# Substitutions in a nanobody against a DUF4259 protein

The target was a DUF4259 domain-containing protein from Actinomycetes, possibly just one domain of it: MDKWNTGPFDNEEAAELLDDIKEGAVPLKELLPTKGHRYLESDHGALVVAMAHLAGGNLPEGISDDQVAELQTPEAKDLLRQSLEAVLADGTVSGLYTEWQQEGEAKLHEWKAKSHIDLA

The starting binder was this nanobody (VHH): EVQLVESGGGLVQPGGSLRLSCAASGFNFKWYAMSWVRQAPGKGLEWVATIDFLGNFKDYVDSVKGRFTISRDNAKKSLYLQMNSLRAEDTAVYYCARLNHQTGEIEYRGQGTLVTVSS

In silico complex, binder last:
């Protein structure tokens, strides 16, 4: 997966999602992992991190709350909280974790710190 | 306008293979799970297979497991069904469908493509 920095939107998957949200054509609820999902591939993991930040109110330029309202419901936040925890946990459940771990421990920890968000 | 157009059906002998295609337009295909459903003569609709939007999860009705493979190409906005080891009971009109994620009901489907498995 193409990525250029450790931030929640600094990868190809997140960038494509944001572009399509600006056009209004994304069924955001359909992108949420199902409850009890055992393993997230790196591309889905990148989308989980991006969506968790959108749900938490970290809106990039050109994105409004109205456009991401589907992610800001209690149900969506609950799924995102659980899925984000899995993405950041370890490589047995997260392909994205494994990819960052291969970049080195310093990058892994920087990515985890930037990707964490508390979804109340 | 959402459109789903199936192709690839035909007459095939038992044990044979067919590959169905579905061309999608009018919606952002890459963000939607997609399904195949079928209707045998005189029967109701039967769900056959579903693939998630990333292509990472695929699920099948038990009667086709190990014989059918669902796949997608998001760049071509296309859905596929590879059908191997075909049996007479696989005879049906096959529909490309977009299902409602929460209810499982069909939101959109095409006009279908006929698969006939006959000796």
């Amino acid at each position: 997966m193409d990525k250029w920095n450790t931030g929640p939107f600094d990868n190809e998957e997140a960038a494509e999602l944001l572009d399509d949200i600006k056009e209004g054509a994304v069924p955001l609820k359909e992108l949420l992992p199902t409850k009890g999902h055992r393993y997230l591939e790196s591309d889905h993991g990148a989308l989980v991190v991006a969506m968790a930040h959108l749900a938490g109110g970290n809106l990039p330029e050109g994105i409004s709350d109205d456009q991401v309202a589907e992610l800001q419901t209690p149900e969506a936040k609950d799924l995102l909280r659980q899925s984000l925890e899995a993405v950041l946990a370890d490589g047995t459940v997260s392909g994205l974790y494994t990819e960052w771990q291969q970049e080195g421990e310093a990058k892994l920890h920087e990515w985890k710190a930037k990707s964490h968000i508390d979804l109340a | 306008e959402v459109q789903l157009v199936e192709s690839g059906g035909g007459l095939v002998q038992p044990g044979g293979s067919l590959r169905l295609s579905c061309a999608a337009s009018g919606f952002n295909f890459k963000w939607y799970a997609m399904s195949w459903v079928r209707q045998a003569p005189g029967k109701g609709l039967e769900w056959v297979a579903t693939i998630d939007f990333l292509g990472n999860f695929k699920d099948y009705v038990d009667s086709v497991k190990g014989r059918f493979t669902i796949s997608r190409d998001n760049a071509k906005k296309s859905l596929y069904l590879q059908m191997n080891s075909l049996r007479a009971e696989d005879t049906a009109v096959y529909y490309c469908a977009r299902l409602n994620h929460q209810t499982g009901e069909i939101e959109y489907r095409g006009q279908g493509t006929l698969v006939t498995v006959s000796s």

The site combined acidic target residues (Glu13, Glu16, Asp20, Glu30, Glu41, Asp43) with nonpolar ones (Leu17, Ala25, Val26, Pro27, Leu31, Leu47) and His44. Ala25 through Pro27 and Glu41 lay in loops, the rest in helices. Numbering runs sequentially along each chain, without an antibody scheme.

Every structure and outcome here was computed, and none was measured. Each variant was built on the current lead, meaning the best design up to that point.

## 1. Leucine 54 to phenylalanine

Binder Leu54, in CDR2, rested against target Asp43, His44 and Leu47. The predicted effect of phenylalanine was reduced engagement relative to the start. No reliable pose emerged, so contacts could not explain the loss.

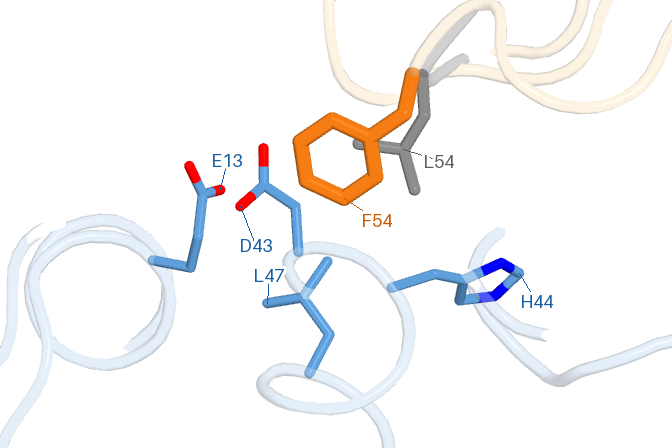
Leucine 54 to phenylalanine, with the old side chain gray, the new one orange, and target Glu13, Asp43, His44 and Leu47 blue. Here and below, any dashes link polar atoms that lie close in one sampled model; the discussion ignores those that don't recur across predictions.

## 2. Lysine 30 to histidine

In CDR1, Lys30 lay against target Glu16 and formed a salt bridge with it. In the calculations, histidine appeared to compromise binding severely. The binder could not be placed with confidence, though a shorter, mostly neutral side chain would plausibly pair poorly with glutamate.

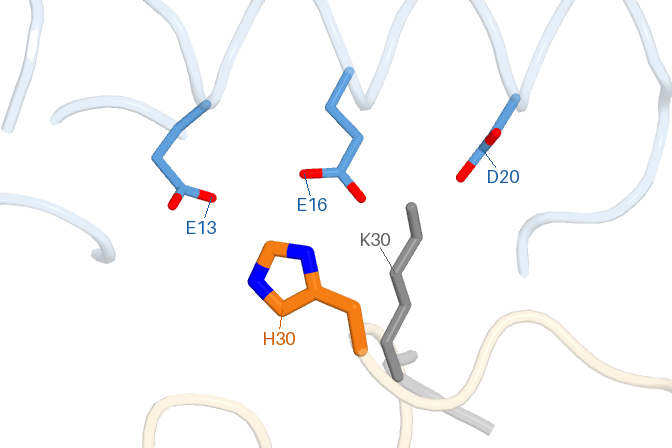
Lysine 30 to histidine, near target Glu13, Glu16 and Asp20.

## 3. Phenylalanine 53 to leucine

Phe53 of CDR2 sat against target Leu31, His44 and Leu47. Changing it to leucine sharply decreased predicted affinity. There was no dependable pose to inspect, but leucine may have been too small to cover this patch.

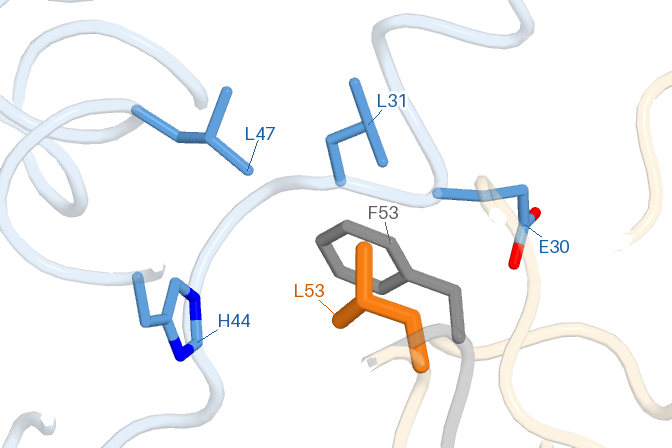
Phenylalanine 53 to leucine, near target Glu30, Leu31, His44 and Leu47.

## 4. Phenylalanine 53 to tryptophan

The same phenylalanine, touching target Leu31, His44 and Leu47, became tryptophan. The computed binding outlook was positive, and this variant became the current lead.

Trp53 kept those contacts and hydrogen-bonded to the backbone of target Glu30. Its indole probably suited the patch by offering both a broad surface and an NH donor. Elsewhere, binder Asn28 gained a hydrogen bond to target Glu16, while binder Trp31 lost its packing against target Asp20.

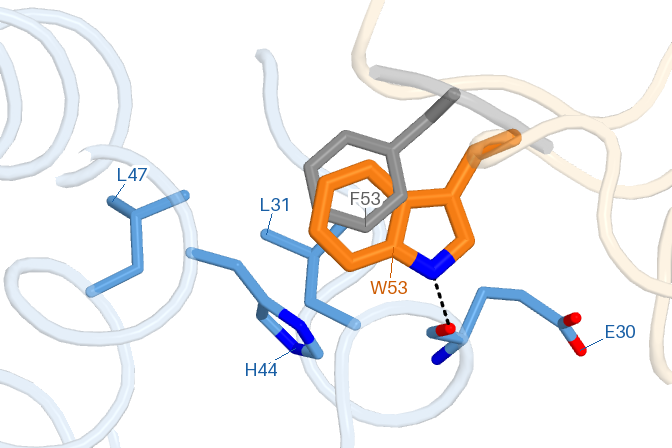
Phenylalanine 53 to tryptophan, beside target Glu30, Leu31, His44 and Leu47.

## 5. Asparagine 28 to threonine and lysine 30 to arginine

In the current lead's CDR1, Asn28 hydrogen-bonded to target Glu16 and Asp20, and Lys30 formed salt bridges with Glu13 and Glu16. Together, the substitutions made the modelled interaction weaker.

Arg30 kept both bridges, but Thr28 bonded only to Asp20, and binder Trp53 lost contact with target His44. Either substitution could have been responsible.

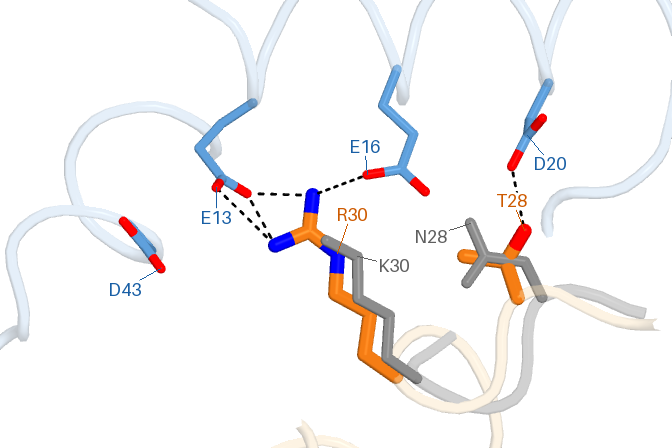
Asparagine 28 to threonine and lysine 30 to arginine, near target Glu13, Glu16 and Asp20.

## 6. Lysine 30 to arginine

Here only binder Lys30, the partner of target Glu13 and Glu16, changed. The predicted effect was greatly reduced engagement.

Arg30 retained both salt bridges and added packing against Glu16, so the contacts did not explain the drop. Conserving charge was evidently not enough.

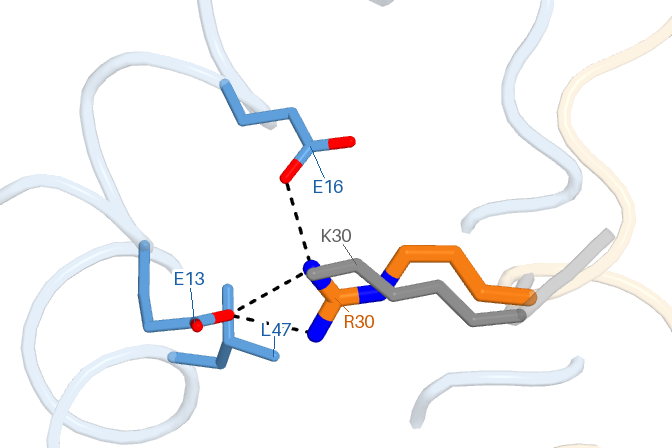
Lysine 30 to arginine, with target Glu13, Glu16 and Leu47.

## 7. Asparagine 28 to alanine and leucine 54 to arginine

Binder Asn28 hydrogen-bonded to target Glu16 and Asp20, while binder Leu54 now touched only target His44. The pair of substitutions appeared to boost computed binding, and both were carried forward.

Arg54 stayed against His44 and formed salt bridges with target Glu41 and Asp43. Ala28 traded the hydrogen bonds for packing against Asp20, and binder Lys30 and Trp31 regained packing against Glu16 and Asp20, respectively. Charge pairing by Arg54 was a plausible cause, although neither substitution was made alone.

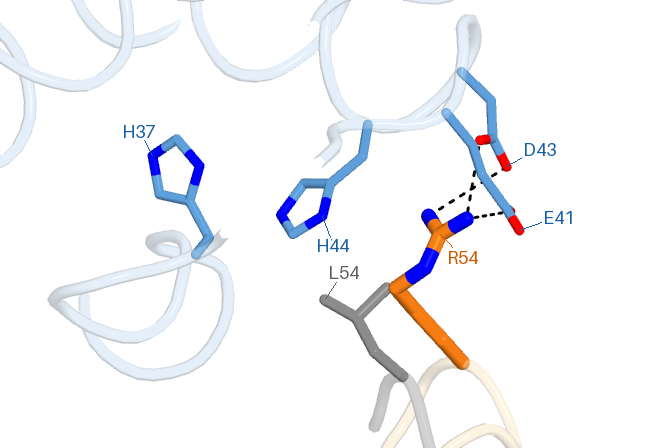
Leucine 54 to arginine, with target His37, Glu41, Asp43 and His44.

## 8. Phenylalanine 57 to glutamate

Phe57, in CDR2, had no persistent contact with the target. Changing it to glutamate increased predicted affinity, making this variant the current lead. Glu57 had no lasting target partner either, so the contacts left the gain unexplained.

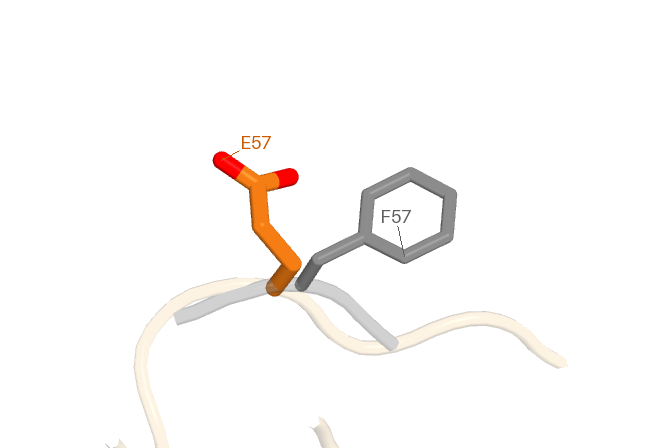
Phenylalanine 57 to glutamate, with no target residue close enough to draw.

## 9. Lysine 30 to arginine and arginine 54 to phenylalanine

Binder Lys30 paired with target Glu13 and Glu16, and binder Arg54 with Glu41 and Asp43 while touching His44. With both replaced, the predicted outlook was strongly negative.

Arg30 preserved lysine's contacts, whereas Phe54 lay against Glu41 and His44 without salt bridges. Binder Ala28 lost Asp20, and binder Tyr32 lost a hydrogen bond to the backbone of target Ala25. Since arginine at 30 had already fared badly alone, the phenylalanine's share was unclear.

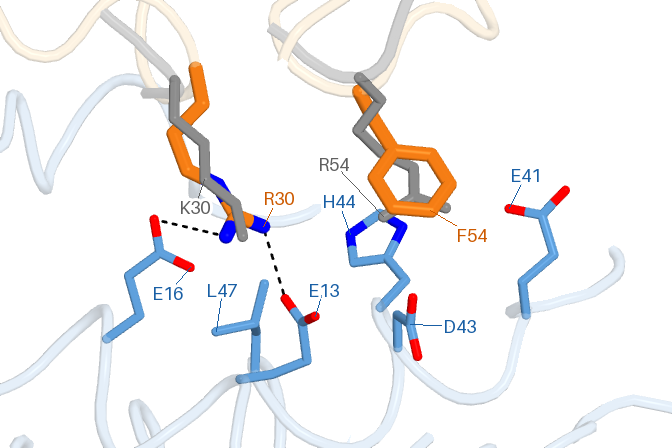
Lysine 30 to arginine and arginine 54 to phenylalanine, near target Glu13, Glu16, Glu41, Asp43 and His44.

## 10. Arginine 54 to tryptophan

Binder Arg54 bridged to target Glu41 and Asp43 and leaned on His44. Relative to the current lead, tryptophan made the modelled interaction much weaker.

Trp54 kept only His44, and binder Ala28 lost contact with target Asp20. Bulk apparently could not replace positive charge beside these carboxylates.

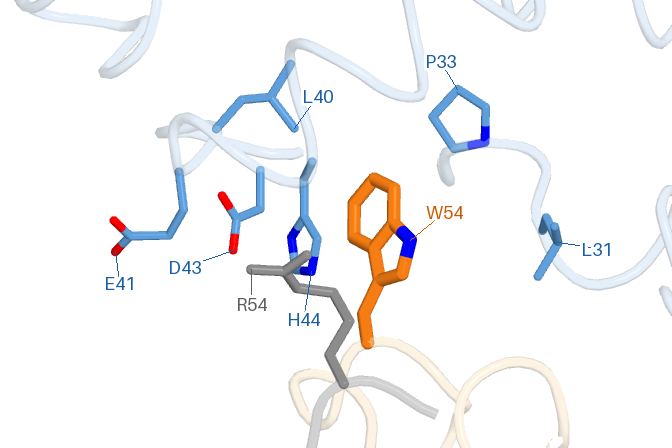
Arginine 54 to tryptophan, among target Leu31, Pro33, Leu40, Glu41, Asp43 and His44.

## 11. Arginine 54 to glycine

Glycine removed the binder side chain that reached target Glu41, Asp43 and His44. The effect was a large reduction in predicted engagement.

Gly54 held no stable contact, and binder Trp53 lost its hydrogen bond to target Glu30. Beyond the missing charge, a more flexible CDR2 may have positioned the tryptophan less well.

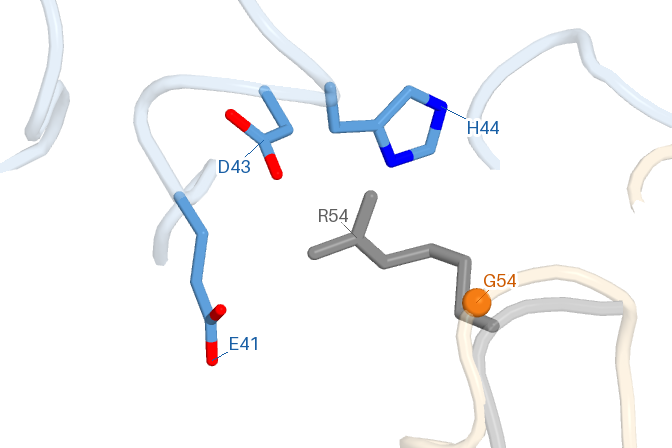
Arginine 54 to glycine, near target Glu41, Asp43 and His44.

## 12. Tryptophan 31 to tyrosine and arginine 54 to serine

Trp31 of CDR1 nestled among target Glu16, Leu17, Asp20, Val26, Pro27, Leu31 and Leu47, hydrogen-bonding to Asp20. Binder Arg54 engaged Glu41, Asp43 and His44. Replacing both appeared to compromise computed binding badly.

No trustworthy pose resulted. A smaller ring and a lost charge could each have contributed, but their effects could not be separated.

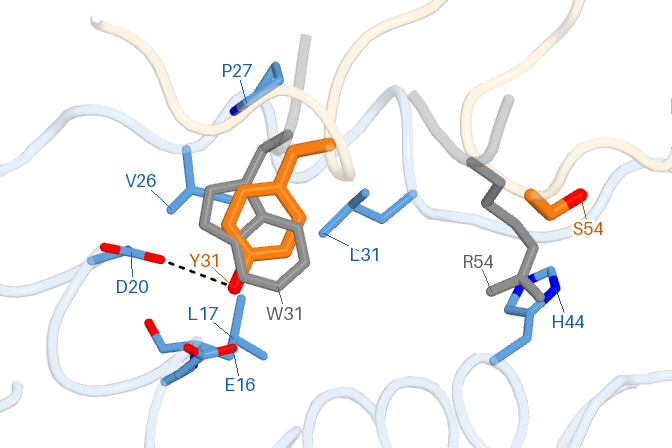
Tryptophan 31 to tyrosine and arginine 54 to serine, with target Glu16, Leu17, Asp20, Val26, Pro27, Leu31 and His44.

## 13. Alanine 28 to tyrosine and histidine 101 to lysine

Binder Ala28 touched target Asp20, while His101 of CDR3 lay against target Glu30 and hydrogen-bonded to it. The double change greatly decreased expected affinity.

The binder's placement was too uncertain to read contacts from. Crowding near Asp20 and a poorer fit at Glu30 were both possible.

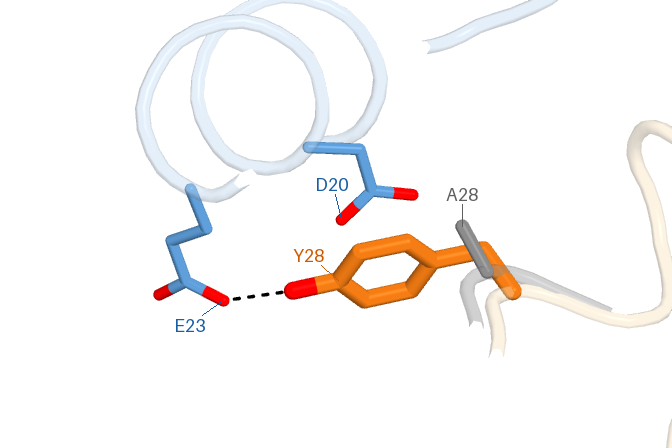
Alanine 28 to tyrosine, beside target Asp20 and Glu23.

## 14. Arginine 54 to lysine and asparagine 56 to tyrosine

In CDR2, Arg54 contacted target Glu41, Asp43 and His44, while Asn56 only grazed Glu41. The computed binding outlook for this pair was negative.

Lys54 kept both salt bridges but lost His44, and Tyr56 settled against Glu41. Arginine's flat guanidinium group may have fitted better, though the tyrosine could equally have caused the decline.

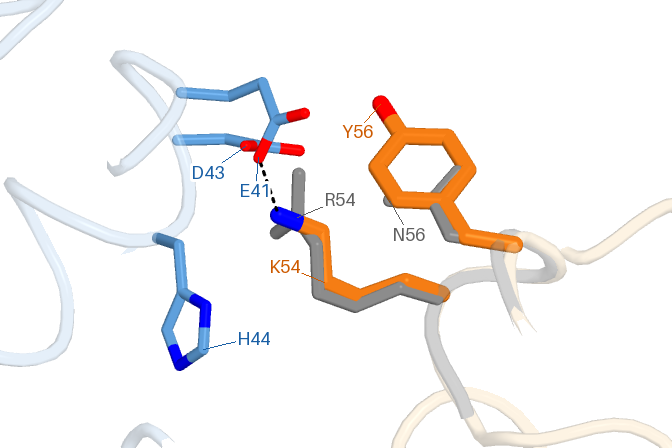
Arginine 54 to lysine and asparagine 56 to tyrosine, near target Glu41, Asp43 and His44.

## 15. Arginine 54 to isoleucine

Isoleucine replaced the binder arginine that met target Glu41, Asp43 and His44. This made the predicted interaction weaker than the current lead's.

Ile54 still touched His44, so the lost salt bridges were the likely cost. The penalty was smaller than with glycine or tryptophan, suggesting that a medium-sized aliphatic side chain was easier to accommodate.

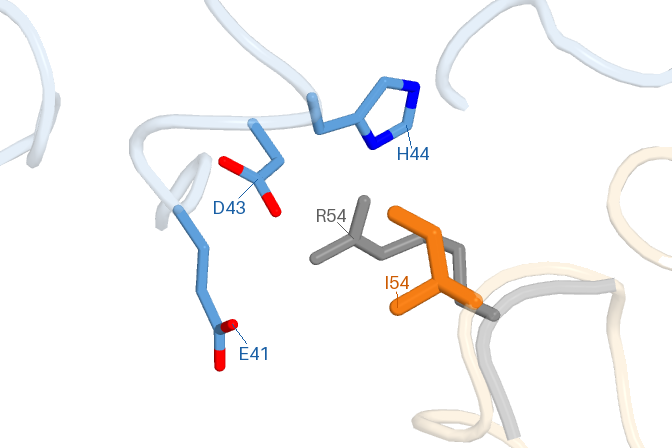
Arginine 54 to isoleucine, beside target Glu41, Asp43 and His44.

## 16. Tryptophan 53 to valine and arginine 54 to tyrosine

Binder Trp53 covered target Leu31, His44 and Leu47 and bonded to the Glu30 backbone, while binder Arg54 engaged Glu41, Asp43 and His44. The combined effect was greatly reduced engagement in the model.

The binder shifted. Val53 touched only Leu31, while Tyr54 bonded to the Leu31 backbone and lay against His44 and Leu47. Binder Glu57 reached target His37, but binder Ala28 and Tyr32 lost Asp20 and Ala25, respectively. The new contacts apparently could not offset losing both the indole and the salt bridges.

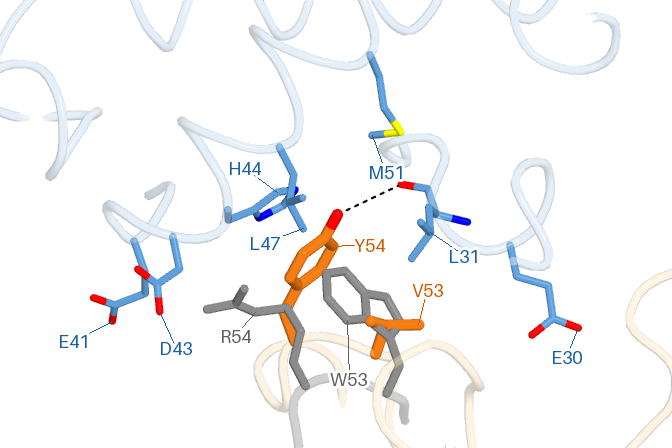
Tryptophan 53 to valine and arginine 54 to tyrosine, with target Glu30, Leu31, Glu41, Asp43, His44 and Leu47.

## What the predictions favored

Variant 8 was the best overall: EVQLVESGGGLVQPGGSLRLSCAASGFAFKWYAMSWVRQAPGKGLEWVATIDWRGNEKDYVDSVKGRFTISRDNAKKSLYLQMNSLRAEDTAVYYCARLNHQTGEIEYRGQGTLVTVSS

It carried asparagine 28 to alanine, phenylalanine 53 to tryptophan, leucine 54 to arginine and phenylalanine 57 to glutamate. It ranked far above the start, with moderate confidence in its predicted interface.

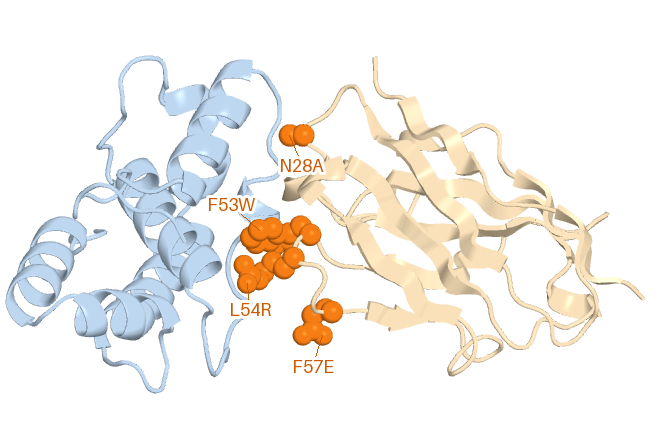
The final complex, with the target pale blue, the binder pale orange and the side chains that differ from the start as orange spheres.

The predictions favored large aromatics on the target's nonpolar surface and positive charges at the flanking acids. Binder Trp31 and Trp53 each combined broad packing with a hydrogen bond, although Trp31 was never changed alone. Binder Lys30 paired with target Glu13 and Glu16, and binder Arg54 with target Glu41 and Asp43. The binder's Ala28, Tyr32 and His101 added contacts whose individual worth was not isolated, and glutamate was preferred to phenylalanine at 57 without a steady contact.

The results argued against histidine or even arginine at binder position 30, smaller aliphatic residues at 53, and uncharged residues at 54. For this target, the predictions favored keeping tryptophan at 31 and 53, flanked by lysine at 30 and arginine at 54.